# Side-chain preferences at the interface of a minibinder with PurS

The target is an archaeal PurS, a subunit of phosphoribosylformylglycinamidine synthase, with the sequence: MKAYTVEIVIENKPAARDPEGETIHRDLILKGGYVNVKAVRTGKYLRMTIEASSPWEAERLAFEMCNSLRIYNPVAHVYRIKVLE

The starting design is a minibinder of 93 residues: HEIKRTLKKGNVTITLKFGREAKTGEVYVSITVNYKGVEYYKMAKLENGLSVLDEAEENAAVVIKDPEDRKALKKLVKEARKLIEEQIALEAQ

Computed backbone of the complex, before any changes:
Amino acid sequence: MKAYTVEIVIENKPAARDPEGETIHRDLILKGGYVNVKAVRTGKYLRMTIEASSPWEAERLAFEMCNSLRIYNPVAHVYRIKVLE
Amino acid sequence: HEIKRTLKKGNVTITLKFGREAKTGEVYVSITVNYKGVEYYKMAKLENGLSVLDEAEENAAVVIKDPEDRKALKKLVKEARKLIEEQIALEAQ
Repeated sequence: MKAYTVEIVIENKPAARDPEGETIHRDLILKGGYVNVKAVRTGKYLRMTIEASSPWEAERLAFEMCNSLRIYNPVAHVYRIKVLE
Repeated sequence: HEIKRTLKKGNVTITLKFGREAKTGEVYVSITVNYKGVEYYKMAKLENGLSVLDEAEENAAVVIKDPEDRKALKKLVKEARKLIEEQIALEAQ
């Protein structure tokens, strides 16, 4: 068993609105004069320490846990899982 | 333990990983579609690998507007489909 650092990013699906990103883009960035920024998307970042027998098992456990505990909503979200080390 | 295959054409990369859950021996596949640094990820039991490949393609296709990049995505998805089908066939033996 080894401790793996697992990074998880959860975002709204690409076609879905991201109101927080829109607010940051419109009300802060564009209003501040940074007109070359064309879009902003936000997401949640989770960094977990997972004890597992391999990087693959850490990735699989992260997937199972997030899906079963509804840490993300597969209907509304896209996500990324990356095992470091 | 895990088998990793990386497919790349132009601005699109598809990474497939196949591996077993240690306790049950079930084979899972993870699929990552990378386009200009943005990633679309899915994982499933191998038996559902083809359907989740289609889901990953659909998510990526929403943001890929360049016709050449869209052709690249379609080509790599066809290659990924064959690799998943091969893995399914190997597990059936």

The site comprises a helical face of the target (W56, E57, E59, R60, F63 and E64), a neighbouring strand (V78 to I81) and the loop residues P14, A15 and S53. The binder meets the helix and strand mainly with its β-sheet. All structures and binding effects described here are model predictions, and experiments might show otherwise. Each mutant is made from, and compared with, the best design so far, called the reference.

## The loop and strands facing E57 and E59

A to P at position 22 in the binder is predicted to leave binding much as it is. The alanine lies in a loop and makes a backbone hydrogen bond with target E57. Proline rests against E57 without that bond, and binder E21 no longer packs against target R60. These changes appear to carry little net cost, and the starting design remains the reference.

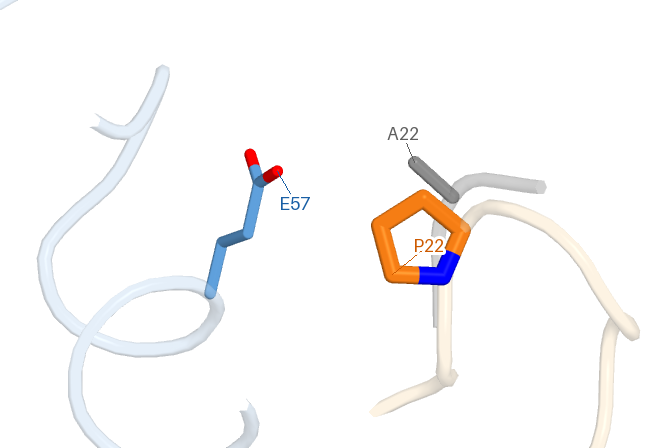
A to P at binder position 22 beside target E57, with the old side chain in gray, the new in orange and the target in blue. The close-ups each come from a single predicted structure, whose polar contacts are dashed; the discussion ignores those that don't recur across predictions.

The mutant with S to Y at position 30 is expected to bind the target far worse. The serine, on the binder's third strand, forms a hydrogen bond with target E59. The mutant cannot be placed reliably on the target, so its contacts are unknown, but a plausible inference is that an aromatic ring does not fit the space serine occupies. Serine is retained.

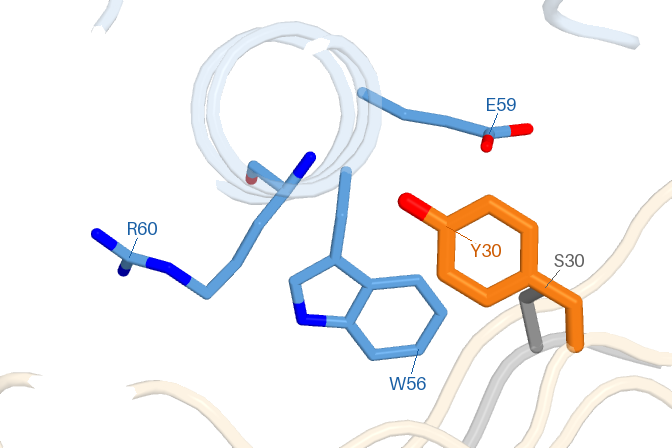
S to Y at binder position 30, with target W56, E59 and R60.

With R to T at position 20 and S to D at position 30, modelled binding falls short of the reference. Binder R20 makes a backbone hydrogen bond with target W56, and S30 bonds to E59, whereas the mutant again has no dependable bound arrangement. An aspartate so near E59 could repel it, although the loss cannot be assigned to either mutation alone. Neither is kept.

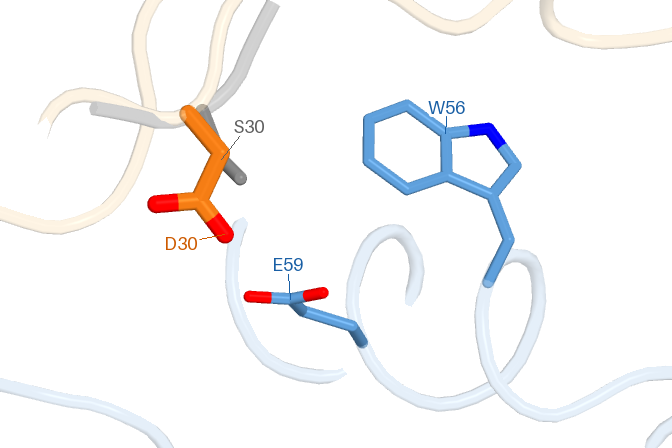
S to D at binder position 30, with target W56 and E59.

## Around W56 and R60

E to V at position 2 is predicted to improve binding. Both residues lie against target W56 from a loop at the binder's N-terminus, but valine offers the indole ring a wholly nonpolar surface, which probably suits it better than a charged neighbour. Binder A22 also gains packing against target E57, and S30 against W56. This mutant becomes the reference.

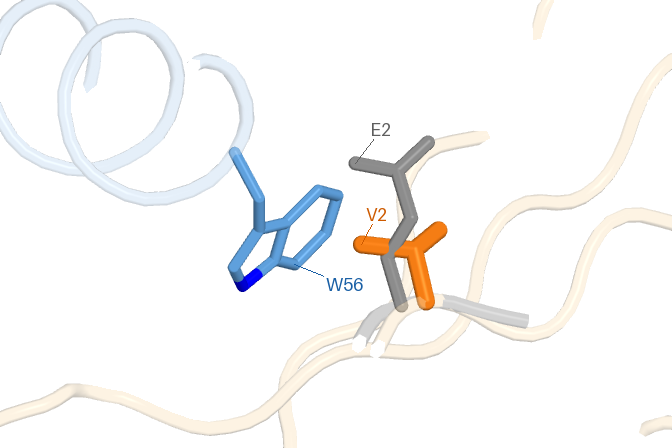
E to V at binder position 2, with target W56.

E to L at position 21 in the binder weakens computed binding. The glutamate, on the second strand, has mixed surroundings: it packs against target R60 and forms a salt bridge with it, yet lies close to the like charge of target E64. Leucine keeps only the packing. Binder Y28 gains contact with target F63, but the backbone bond from R20 to W56 and the packing of A22 against E57 disappear, suggesting that the branched side chain unsettles its neighbours. The mutation is dropped.

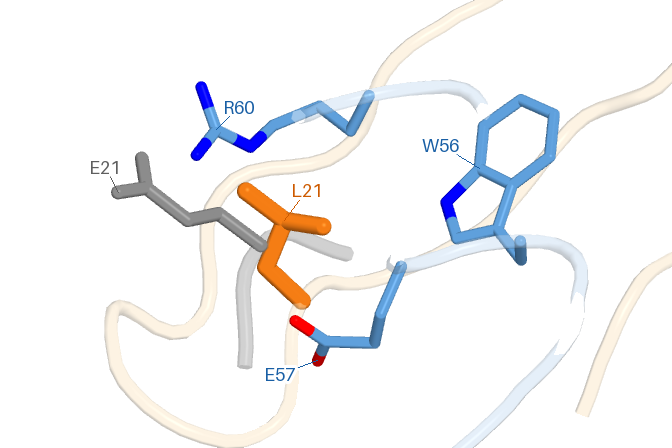
E to L at binder position 21, with target W56, E57 and R60.

The mutant with E to A at position 21 is expected to bind better. Like leucine, alanine gives up the salt bridge, stays against target R60 and lets binder Y28 reach F63, but here the contacts of R20 and A22 survive. Since both substitutions remove the charge near E64, that relief cannot be the whole explanation; it seems to pay only when the replacement is small. A21 joins V2 in the reference.

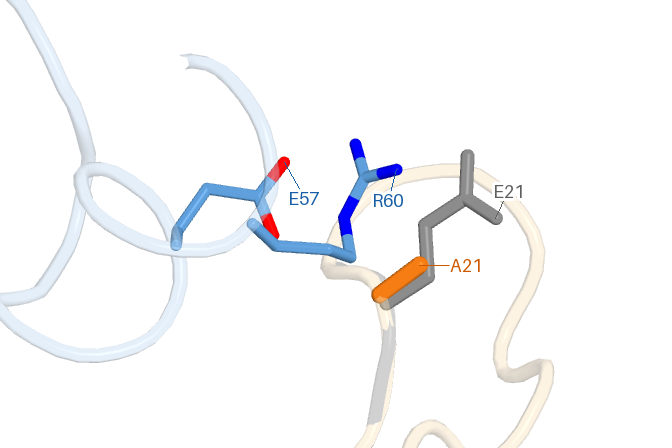
E to A at binder position 21, with target E57 and R60.

With G to I at position 19, predicted binding falls far below that of the reference. The glycine, also on the second strand, only grazes target W56. Isoleucine packs against the ring directly, but binder R20 loses its backbone bond to W56, Y28 its packing there, and A22 its packing against E57. The apparent gap above the glycine may be room that the tryptophan needs. Glycine stays.

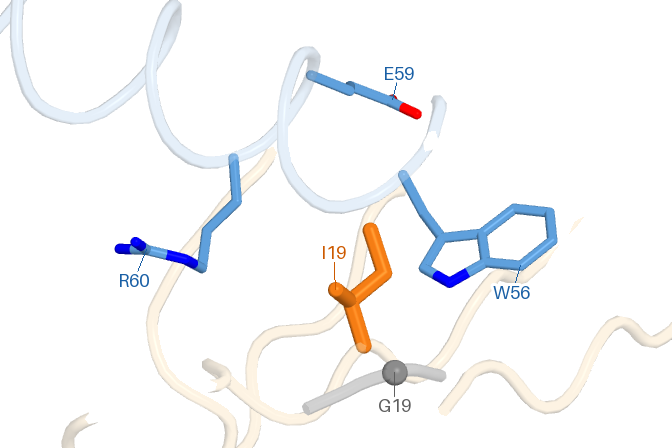
G to I at binder position 19, with target W56, E59 and R60.

## Along the helix from W56 to E64

Y to M at position 28 is predicted to impair binding. In the reference, this third-strand tyrosine lies across target W56, R60, F63 and E64, with hydrogen bonds to R60 and E64. Methionine still reaches the first three but loses E64 and both bonds. A hydrogen bond gained between binder S30 and target E59 apparently does not compensate, and tyrosine is retained.

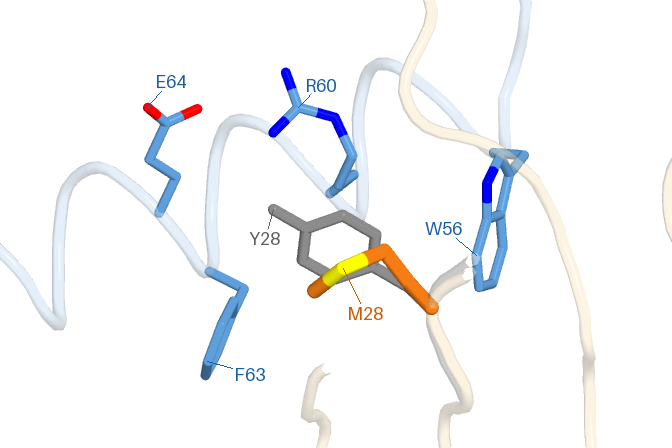
Y to M at binder position 28, with target W56, R60, F63 and E64.

Y to V at position 28 in the binder greatly weakens modelled binding. Of the four target residues that tyrosine covers, valine touches only W56. Valine generally suits a β-strand, so the likelier problem is reach: tyrosine, methionine and valine cover progressively less of the helix and rank in that order. The reference is unchanged.

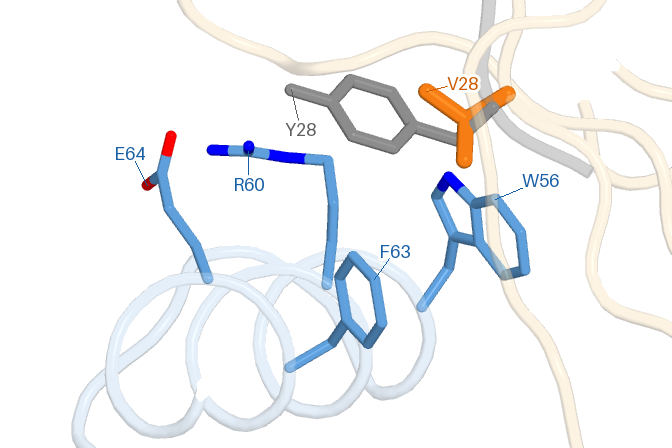
Y to V at binder position 28, with target W56, R60, F63 and E64.

The mutant with G to N at position 19 is expected to bind far worse. Asparagine makes fuller contact with target W56 than glycine does, but binder V2 and K17 both lose the ring, and K17 loses its salt bridge to target E59. A polar and a nonpolar side chain thus each displace other partners of W56, which points to size more than polarity. Glycine is again kept.

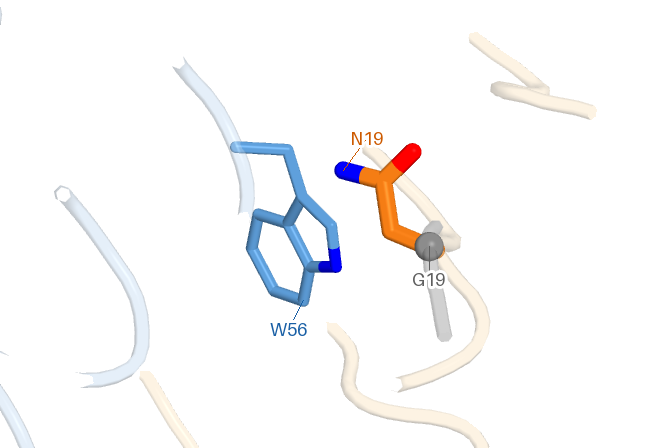
G to N at binder position 19, with target W56.

With A to E at position 21 and Y to S at position 28, computed binding trails the reference by a wide margin. Glutamate restores both the salt bridge to target R60 and the like charge near E64, while serine keeps only the W56 contact of the tyrosine. Binder R20 loses its backbone bond to W56, and V63 replaces N59 against target P14. Earlier mutants disfavor both glutamate at 21 and a short residue at 28, so each may contribute. Neither is carried forward.

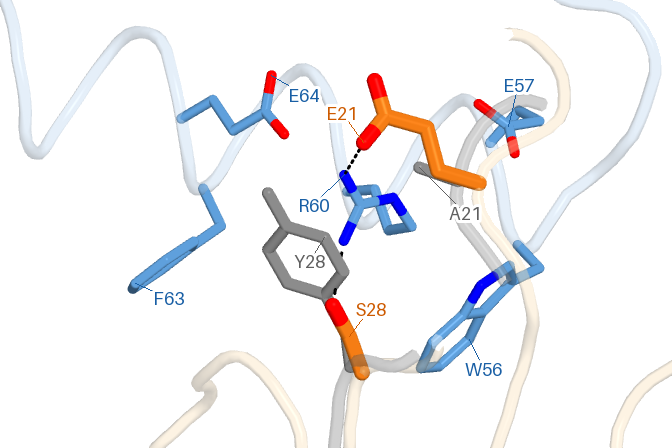
A to E at binder position 21 and Y to S at position 28, with target W56, E57, R60, F63 and E64.

## The fourth strand against E59, the target strand and P14

Together, A to S at position 22 and Y to F at position 41 are predicted to impair binding. Serine keeps the backbone bond to target E57 and trades alanine's packing for a further hydrogen bond. Binder Y41 bonds to target E59 and lies against Y79, R80 and I81; phenylalanine touches E59, Y79 and I81 but loses the bond and the R80 contact. Binder S30 shifts from packing against W56 to bonding with E59. This mutant alone cannot separate the two mutations, and both are set aside.

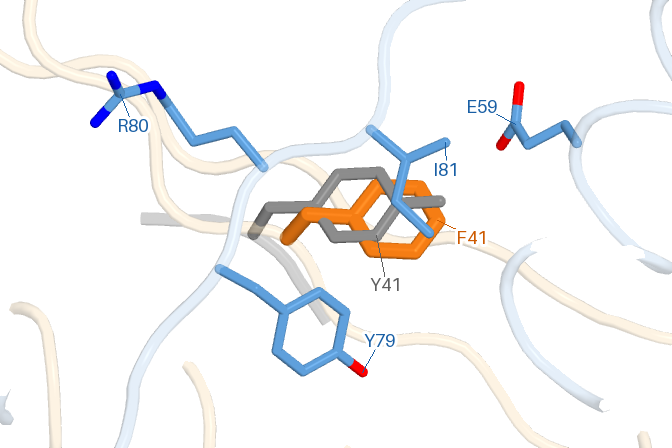
Y to F at binder position 41, with target E59, Y79, R80 and I81.

Y to F at position 41 in the binder, made alone, weakens predicted binding. The bond to target E59 and the contact with R80 are lost as before, and S30 shifts in the same way. Binder Y28 also leaves target F63, and Y40 leaves P14 as V63 meets it. Removing the hydroxyl is therefore enough to cause a loss, probably because it ties the ring to E59, while the effect of serine at 22 remains unresolved. Y41 stays.

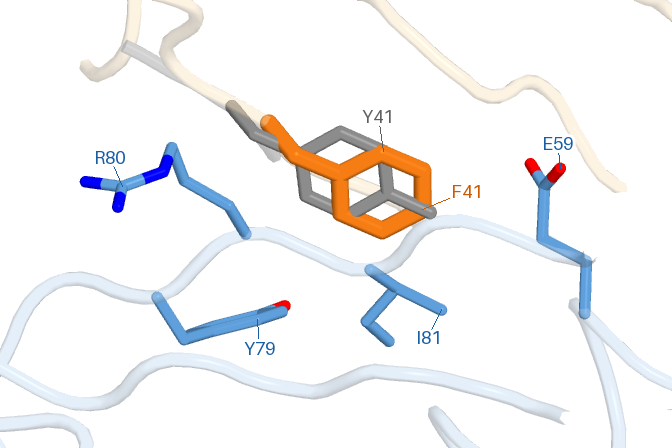
Y to F at binder position 41, shown among target E59, Y79, R80 and I81.

The mutant with M to I at position 43 is expected to bind about as well as the reference. Methionine lies against target W56, E59, R60 and F63. Isoleucine keeps E59 and F63 and exchanges the other two for Y79, which suggests that this space accepts more than one hydrophobic shape. With no clear gain, methionine is retained.

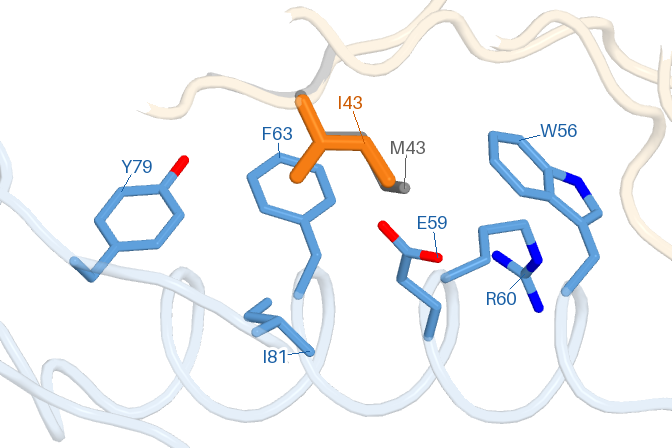
M to I at binder position 43, with target W56, E59, R60, F63, Y79 and I81.

With Y to F at position 40 and V to A at position 52, modelled binding surpasses the reference. Either aromatic ring at 40 rests against target P14, a nonpolar contact that needs no hydroxyl. Position 52, in the binder's first helix, has no persistent contact with the target as valine or alanine. The contacts do not explain the gain, and neither mutation is tested alone. Both enter the reference.

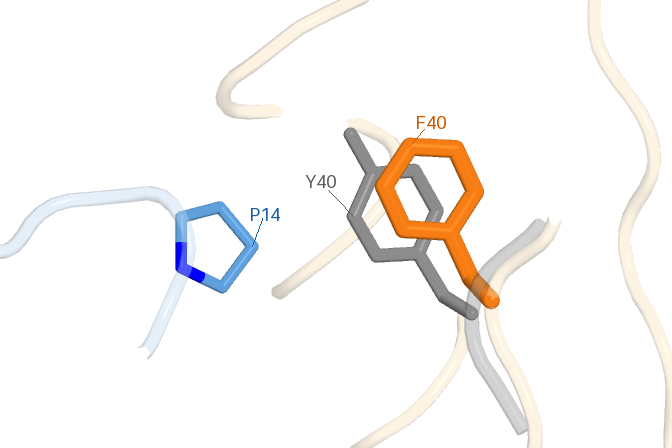
Y to F at binder position 40, with target P14.

Y to R at position 41 is predicted to impair binding severely. Arginine replaces the hydrogen bond to target E59 with a salt bridge but gives up the packing against Y79, R80 and I81. Binder K17 loses its own bridge to E59 and its contact with W56, and Y28 leaves F63. The new charge pair seems merely to displace an existing one, at the cost of the ring's broad contact. The mutation is not kept.

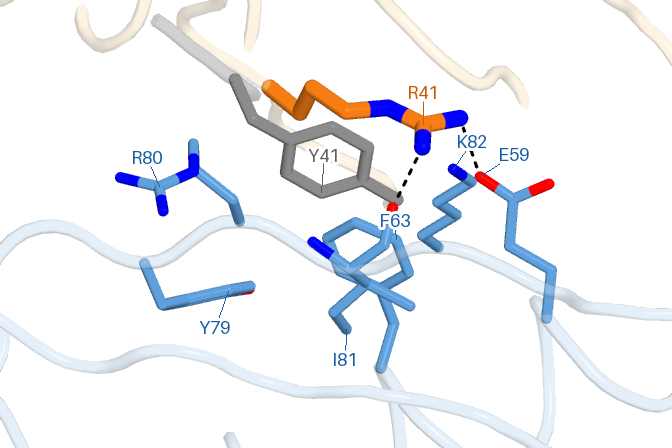
Y to R at binder position 41, with target E59, F63, Y79, R80, I81 and K82.

## The interface as a whole

The best design of the series carries E to V at position 2, E to A at position 21, Y to F at position 40 and V to A at position 52. It is predicted to bind far better than the starting design, and its interface is modelled with confidence.

Its sequence is: HVIKRTLKKGNVTITLKFGRAAKTGEVYVSITVNYKGVEFYKMAKLENGLSALDEAEENAAVVIKDPEDRKALKKLVKEARKLIEEQIALEAQ

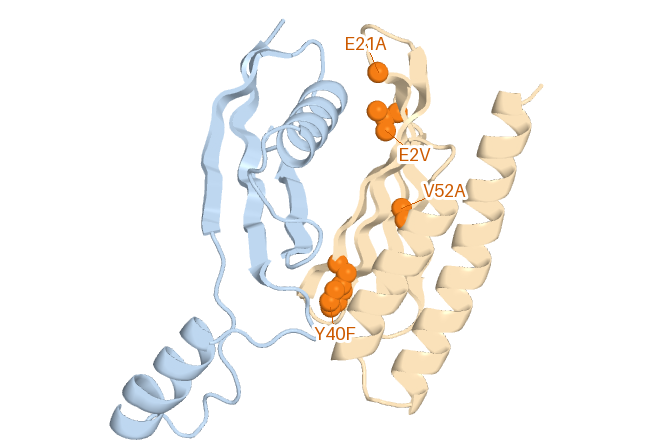
The whole final complex, with the target in pale blue, the binder in pale orange and the side chains that differ from the start as orange spheres.

The predictions favor an interface carried by two binder tyrosines. Y28 spans target W56, R60 and F63 and bonds to E64, while Y41 covers Y79 to I81 and bonds to E59. Both positions appear to need broad packing together with a hydrogen-bonding tip. Target W56 is best served by nonpolar valine at binder position 2 and glycine at 19, with K17 lying alongside the ring and pairing with E59.

Around this core, the predictions favor alanine at binder position 21 and serine at 30. They tolerate alanine or proline at 22 and methionine or isoleucine at 43, and they support phenylalanine at 40 and alanine at 52 as a pair. They argue against adding bulk at 19 or 30, placing leucine or glutamate at 21, shortening the residue at 28, and removing the hydroxyl or the ring at 41, even in exchange for a salt bridge.